Engineer: The target is 8-oxo-dGTP diphosphatase from Synergistota.

Target sequence: MSERKKVTAAVIFKNGKVLVAQRSPESSLPNKWEFPGGKMEENETPEDCLKREIQEELNIDIKVKEYLCSSFFDYNHISIELMAYTCEWQSGKLKNNEHQALSWLNPEELRGLDMAPADWPIVEFILKS

Starting binder: MVEELIQLLFFLIQKSPEAKERYGGGPIEDLRTAAERMREAGHSEERIILFLEILIEAARALQ

The predicted pose of the binder on its target:
Amino acid sequence: MSERKKVTAAVIFKNGKVLVAQRSPESSLPNKWEFPGGKMEENETPEDCLKREIQEELNIDIKVKEYLCSSFFDYNHISIELMAYTCEWQSGKLKNNEHQALSWLNPEELRGLDMAPADWPIVEFILKS
Amino acid sequence: MVEELIQLLFFLIQKSPEAKERYGGGPIEDLRTAAERMREAGHSEERIILFLEILIEAARALQ
């Protein structure tokens, strides 16, 4: 039985806006927008994964708050569970180490982005819940 | 009521190539697992119902 890859997504709020990141042109989903995060390592909790990935990608410290939902997606032969958590920026100086672009958007603006497919259920839940 | 909403959502997703692309074309068990994850995390049945209804509305818009 194939095992799903567990991937985390951070929904980071600051001053009522949410952070989204644009995937690089060289990536598998070029130029798509996503919530930042990454693949969990063995024996890592979702909280630890989020803190590690966000520090590496964005140079900030976050507080992981609430589990929102999971999005299940199959890409070719890889099945993923994207686990979304709300987060708050605690400290650090935002630096883009990984993505093509970063943007702080009002939540209502998220529907206008070309979001990666797995991220759409998260967008919908943020807007209506 | 959660299972009824899961079945409706699954049906709507399977009918539309656009909905499959955006919300996942996997087996119905994926939706059941998503609901169970929310339950395990302490979400109320009302919150789980809201999540499913939100996705149903989104999937209908892609029909």

Analyst: All structures and binding effects here are computed rather than measured.

Engineer: The first round gives the binder Tyr23Phe, Ile54Thr and Glu57Asp. True or false: it now binds less well.

Analyst: False; it is predicted to bind better, so all three replacements carry forward. In helix 2, Phe23 lacks the hydroxyl and loses the hydrogen bond to target Glu124, but stays against target Trp120 and Pro121, which suit a nonpolar ring. In helix 4, Thr54 gives up target Phe125 and keeps Glu124 and Lys128, plausibly better neighbours for a polar side chain. Asp57 only grazes that lysine. No single replacement can take the credit.

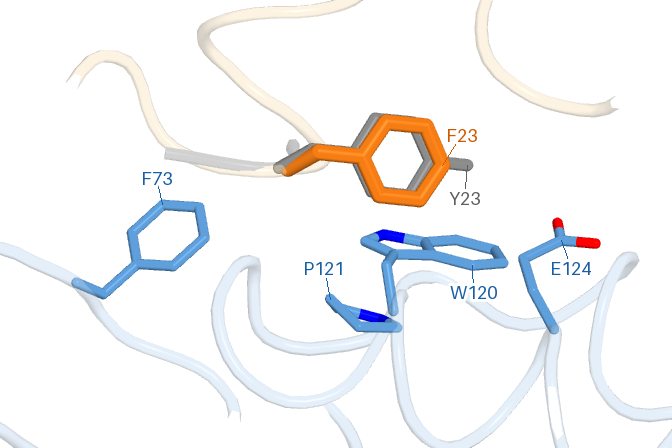
Tyr23Phe near target Trp120, Pro121 and Glu124, with the old side chain gray, the new one orange and target residues blue. Only one of the repeated predictions is pictured each time, with dashes for its possible hydrogen bonds; the description keeps to bonds found in a majority of the models.

Engineer: Is a variant with Arg47Gly and Phe51Asn a stronger binder than the best design so far?

Analyst: No, it is predicted to be far weaker, with no reliable docking arrangement. Both original helix 4 residues lie against target Phe125; Arg47 also pairs with target Glu66, and Phe51 touches target Cys69. Glycine and asparagine probably leave that hydrophobic patch poorly covered.

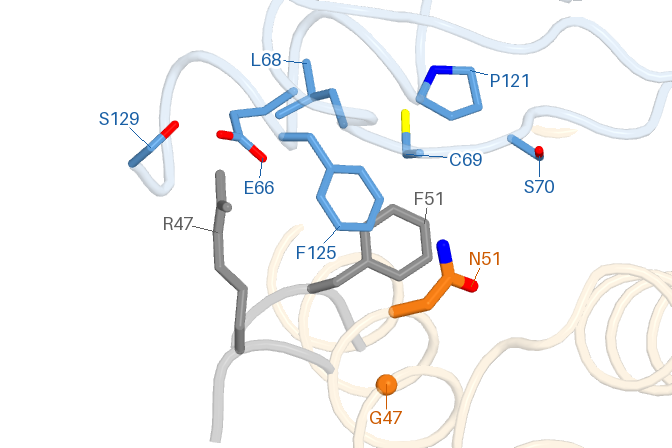
Arg47Gly and Phe51Asn near target Glu66, Cys69 and Phe125.

Engineer: Would Arg22Asn, Arg37Gln and Leu55His together outcompete the best design so far?

Analyst: No, the variant would be expected to lose badly, and its placement is uncertain. Binder Arg22 rests on target Trp120, Arg37 forms a salt bridge with target Glu81, and Leu55 meets target Pro121. Losing two long, charged side chains and a hydrophobic one could weaken all three sites.

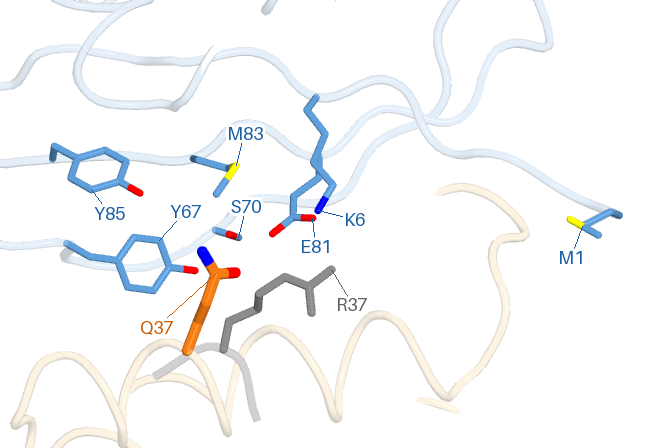
Arg37Gln near target Lys6, Tyr67 and Glu81.

Engineer: What is the expected effect of Asp30Trp with Arg37Gly?

Analyst: Binding is expected to diminish sharply, leaving no dependable model of the complex. The original helix 3 residues form salt bridges, Asp30 with target Arg4 and Arg37 with target Glu81. Neither replacement can do that, and glycine may also destabilize the helix.

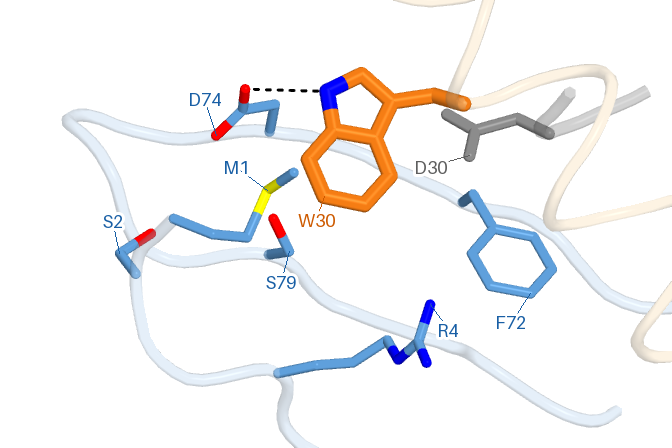
Asp30Trp near target Arg4, Phe72 and Asp74.

Engineer: Would Leu50Arg and Phe51Val leave binding unaffected?

Analyst: No, predicted binding drops steeply, and the binder finds no convincing position. Its Leu50 and Phe51 both cover target Phe125. Adding charge while shrinking the aromatic side chain probably spoils that nonpolar fit.

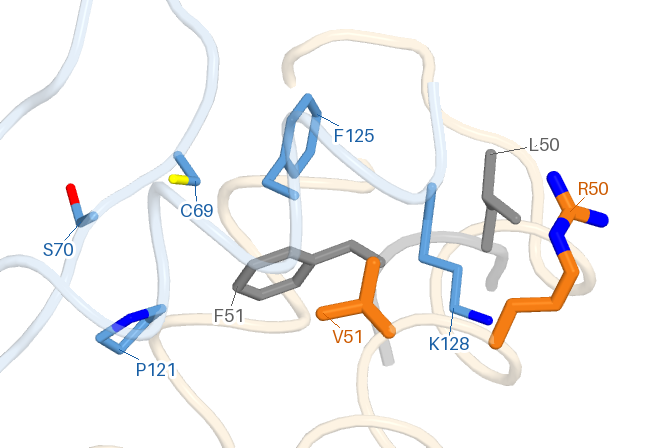
Leu50Arg and Phe51Val near target Cys69, Phe125 and Lys128.

Engineer: True or false: with Arg47Glu alone, the binder falls short of the best design so far.

Analyst: True, by a wide predicted margin, with no trustworthy bound structure. Glutamate puts a negative charge where arginine pairs with target Glu66, and offers less length to lay against target Phe125. Either could matter, but here the loss traces to one position.

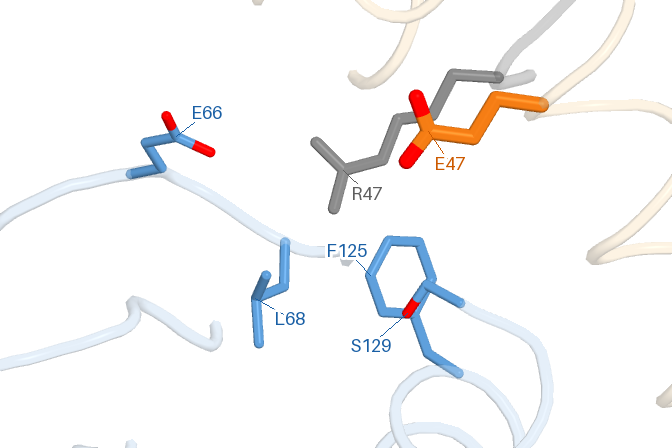
Arg47Glu near target Glu66 and Phe125.

Engineer: Do Arg22Phe and Phe51Val make a stronger binder?

Analyst: No, a much weaker one in the prediction, with its docking unresolved. A ring at binder position 22 might suit target Trp120, but any benefit fails to rescue a variant that also loses Phe51's reach toward target Cys69 and Phe125.

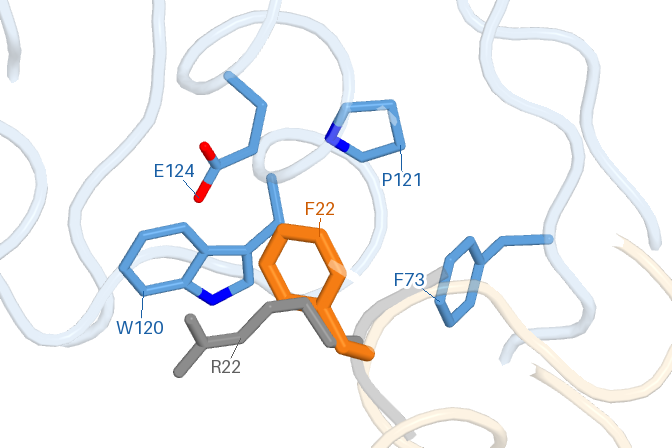
Arg22Phe laid onto the earlier design's pose, near target Trp120, Pro121 and Glu124.

Engineer: Would the Lys15Gln variant outcompete the best design so far?

Analyst: Yes, the prediction suggests it would, so Gln15 stays. Neither side chain at this helix 1 position holds a steady target contact. Elsewhere, binder His43 settles against target Tyr67, as in the starting design. Removing a positive charge may act indirectly, but the contacts don't show how.

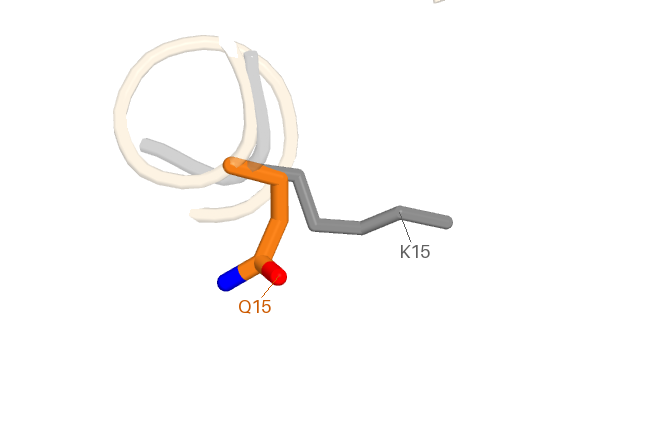
Lys15Gln, with no target residue close enough to draw.

Engineer: What should I expect from Glu18Lys and Pro27Ser?

Analyst: They are expected to enhance binding, and both join Gln15 in the best design so far. Neither position, in helix 2 and the following loop, steadily touches the target before or after. However, binder Gly25 gains a backbone-to-backbone hydrogen bond with target Asp74. Removing proline's rigid ring may let the loop adjust, though the two replacements cannot be separated.

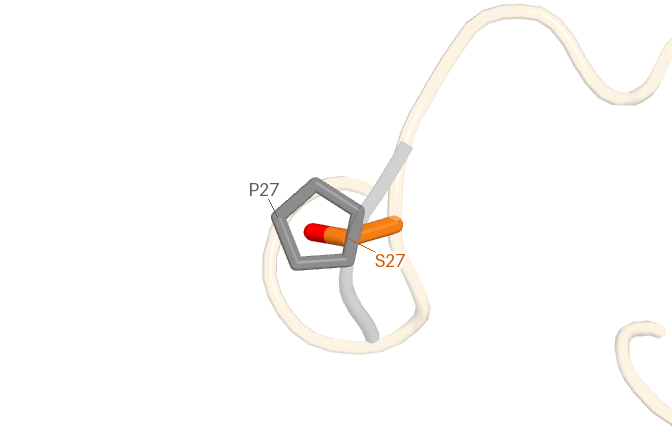
Pro27Ser, with no target residue close enough to draw.

Engineer: Is binding unaffected by Asp30Ala, Arg37Gln and Phe51Trp?

Analyst: No, it is predicted to fall heavily, and the bound arrangement is unclear. Neutral side chains ease the like-charge approaches of binder Asp30 to target Asp74 and binder Arg37 to target Lys6, but sacrifice both residues' salt bridges. Tryptophan may also be too bulky beside target Cys69 and Phe125.

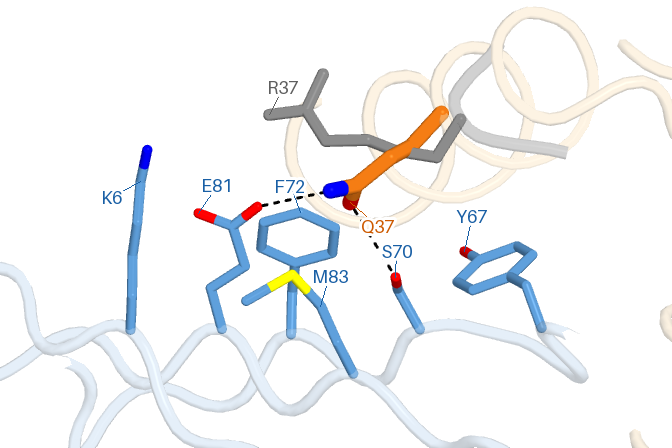
Arg37Gln near target Lys6, Tyr67 and Glu81.

Engineer: True or false: Arg22Val with Ala41Leu binds less well than the best design so far.

Analyst: True; modelled binding is far poorer, without a credible placement. Valine may be too short to cover target Trp120 as arginine does, while leucine could crowd target Tyr67, which sits against the small Ala41 in binder helix 3.

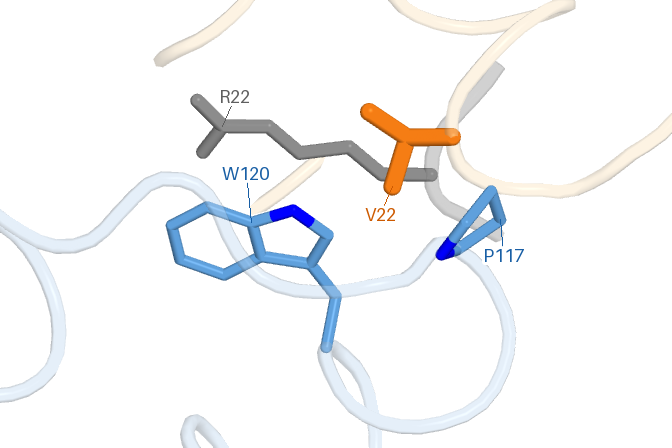
Arg22Val near target Pro117 and Trp120.

Engineer: Is the binder stronger with Lys18Glu, Ser27Pro and Leu31Tyr?

Analyst: No, it is computed to be much weaker. None of these positions steadily contacts the target in either design. Two replacements undo the Glu18Lys and Pro27Ser round, and Gly25's hydrogen bond to target Asp74 disappears. That supports an indirect role for those positions, though Tyr31 in helix 3 may contribute to the loss.

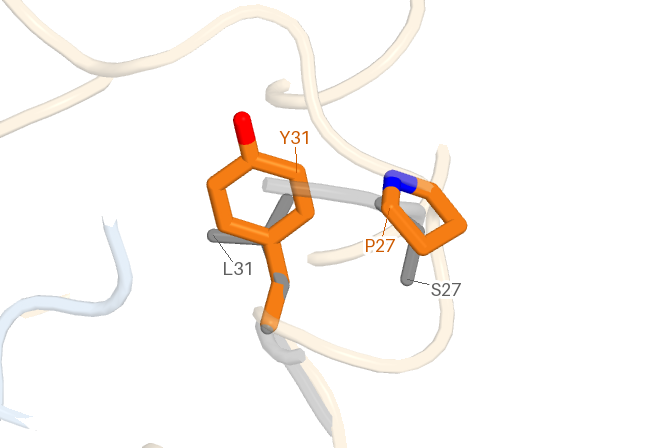
Ser27Pro and Leu31Tyr, with no target residue close enough to draw.

Engineer: Would Gly25Leu outcompete the best design so far?

Analyst: No, it is predicted to lose by a long way. Leucine gains contact with target Phe72, but the backbone bond to target Asp74 shifts to binder Gly24, and binder Phe23 loses the contact it has by now regained with target Glu124. The loop probably needs glycine's flexibility more than extra hydrophobic contact.

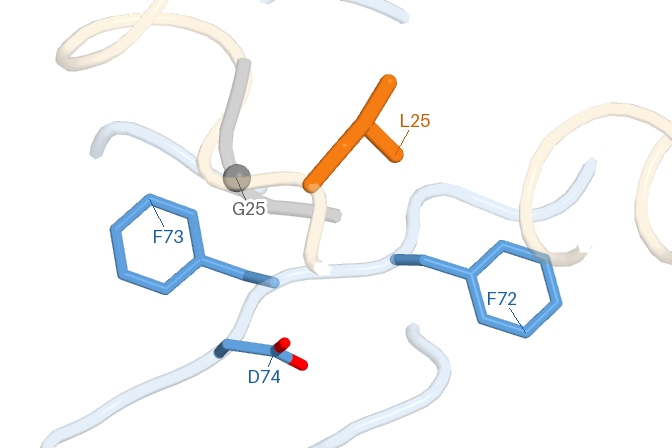
Gly25Leu near target Phe72, Phe73 and Asp74.

Engineer: What is the expected effect of Glu21Phe, Arg37Lys and Thr54His?

Analyst: A large decline in predicted binding. Binder Phe21 rests on target Pro117, which glutamate only brushes, and Lys37 keeps the salt bridge to target Glu81, though with less close packing. His54 keeps target Lys128 but loses Glu124. Binder Phe23 also loses that glutamate, and Gly25's backbone bond goes. New contacts elsewhere, including binder Arg47 bonding to the backbone of target Phe125, apparently don't compensate.

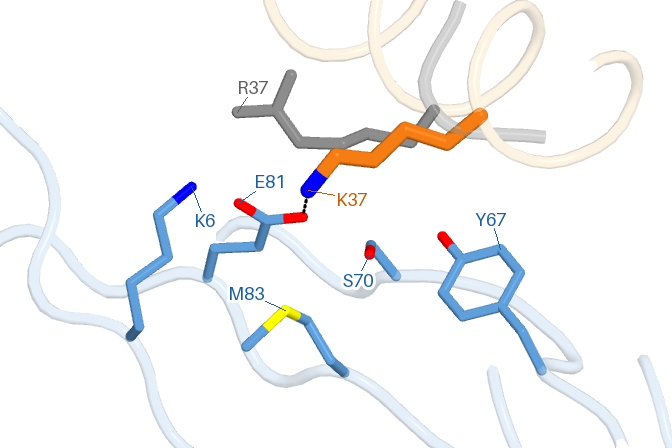
Arg37Lys near target Lys6, Tyr67 and Glu81.

Engineer: Would Glu21Val and Arg22Met leave binding as it is?

Analyst: No, computed binding drops greatly. Binder Val21 settles on target Phe73, and Met22 touches target Pro117 instead of Trp120. Meanwhile binder Phe23 loses target Trp120, Pro121 and Glu124. The more hydrophobic pair seems to draw helix 2 away from its seat.

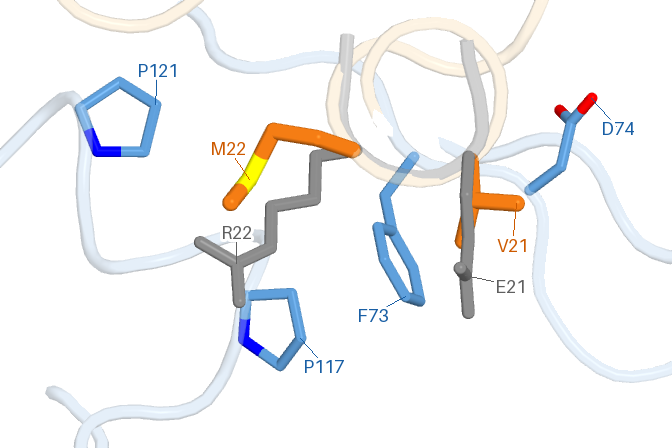
Glu21Val and Arg22Met near target Phe73, Pro117 and Pro121, with the old binder laid onto the new pose.

Engineer: True or false: Arg22Trp, Gly26Gln and Phe51Val bind less well than the best design so far.

Analyst: True, far less well by prediction, and no docking is dependable. The binder loses Arg22, which lies on target Trp120, and the flexible loop residue Gly26, which skims target Phe72 and Asp74. Valine again probably underfills the space beside target Phe125, though it never appears alone.

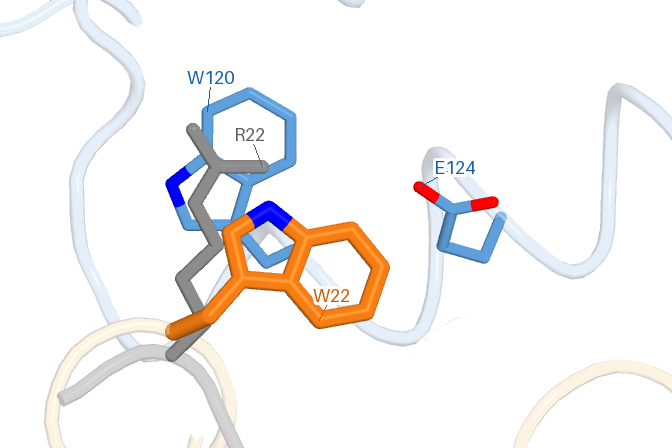
Arg22Trp laid onto the earlier design's pose, near target Trp120 and Glu124.

Engineer: Which design comes out best overall?

Analyst: The one carrying Lys15Gln, Glu18Lys, Tyr23Phe, Pro27Ser, Ile54Thr and Glu57Asp. It is predicted to bind far better than the start, with a confidently modelled interface.

Its sequence: MVEELIQLLFFLIQQSPKAKERFGGGSIEDLRTAAERMREAGHSEERIILFLETLIDAARALQ

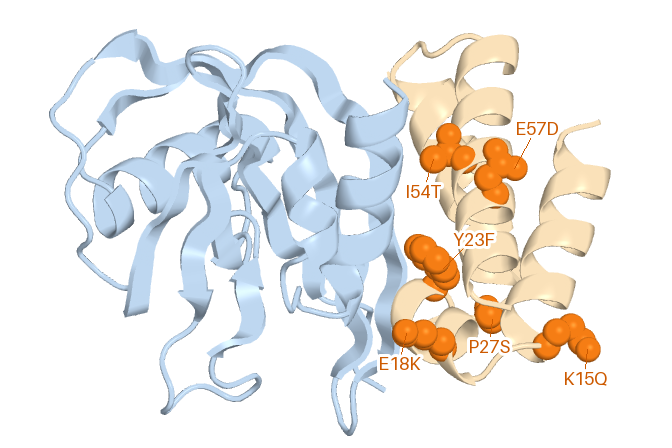
The whole final complex, with the target pale blue, the binder pale orange and side chains that differ from the start as orange spheres.

Engineer: What does this target want from a binder?

Analyst: The predictions favor nonpolar cover for its exposed rings, flanked by matching charges. Binder Met38, Leu50 and Phe51 gather on target Phe125. Arg47 joins them and resists replacement by glutamate, although its salt bridge to target Glu66 is absent from the final model. Binder Arg22 and Phe23 cover target Trp120, Leu55 meets target Pro121, and the small, polar Thr54 sits by target Glu124 and Lys128.

Along the target's strands, the favored binder pairs Asp30 with target Arg4 and Arg37 with target Glu81. It keeps the small Thr33 and Ala34 against target Phe72, and Ala41 and His43 against target Tyr67. Gly25, in a loop without Pro27, bonds to the backbone of target Asp74.

The clearest things to avoid are glutamate at binder position 47 and leucine at 25, each unfavorable alone. Every variant altering Arg22, Asp30, Arg37 or Phe51 also fares far worse, though always with other replacements present. The predictions favor preserving those side chains and the loop's fit over adding hydrophobic bulk.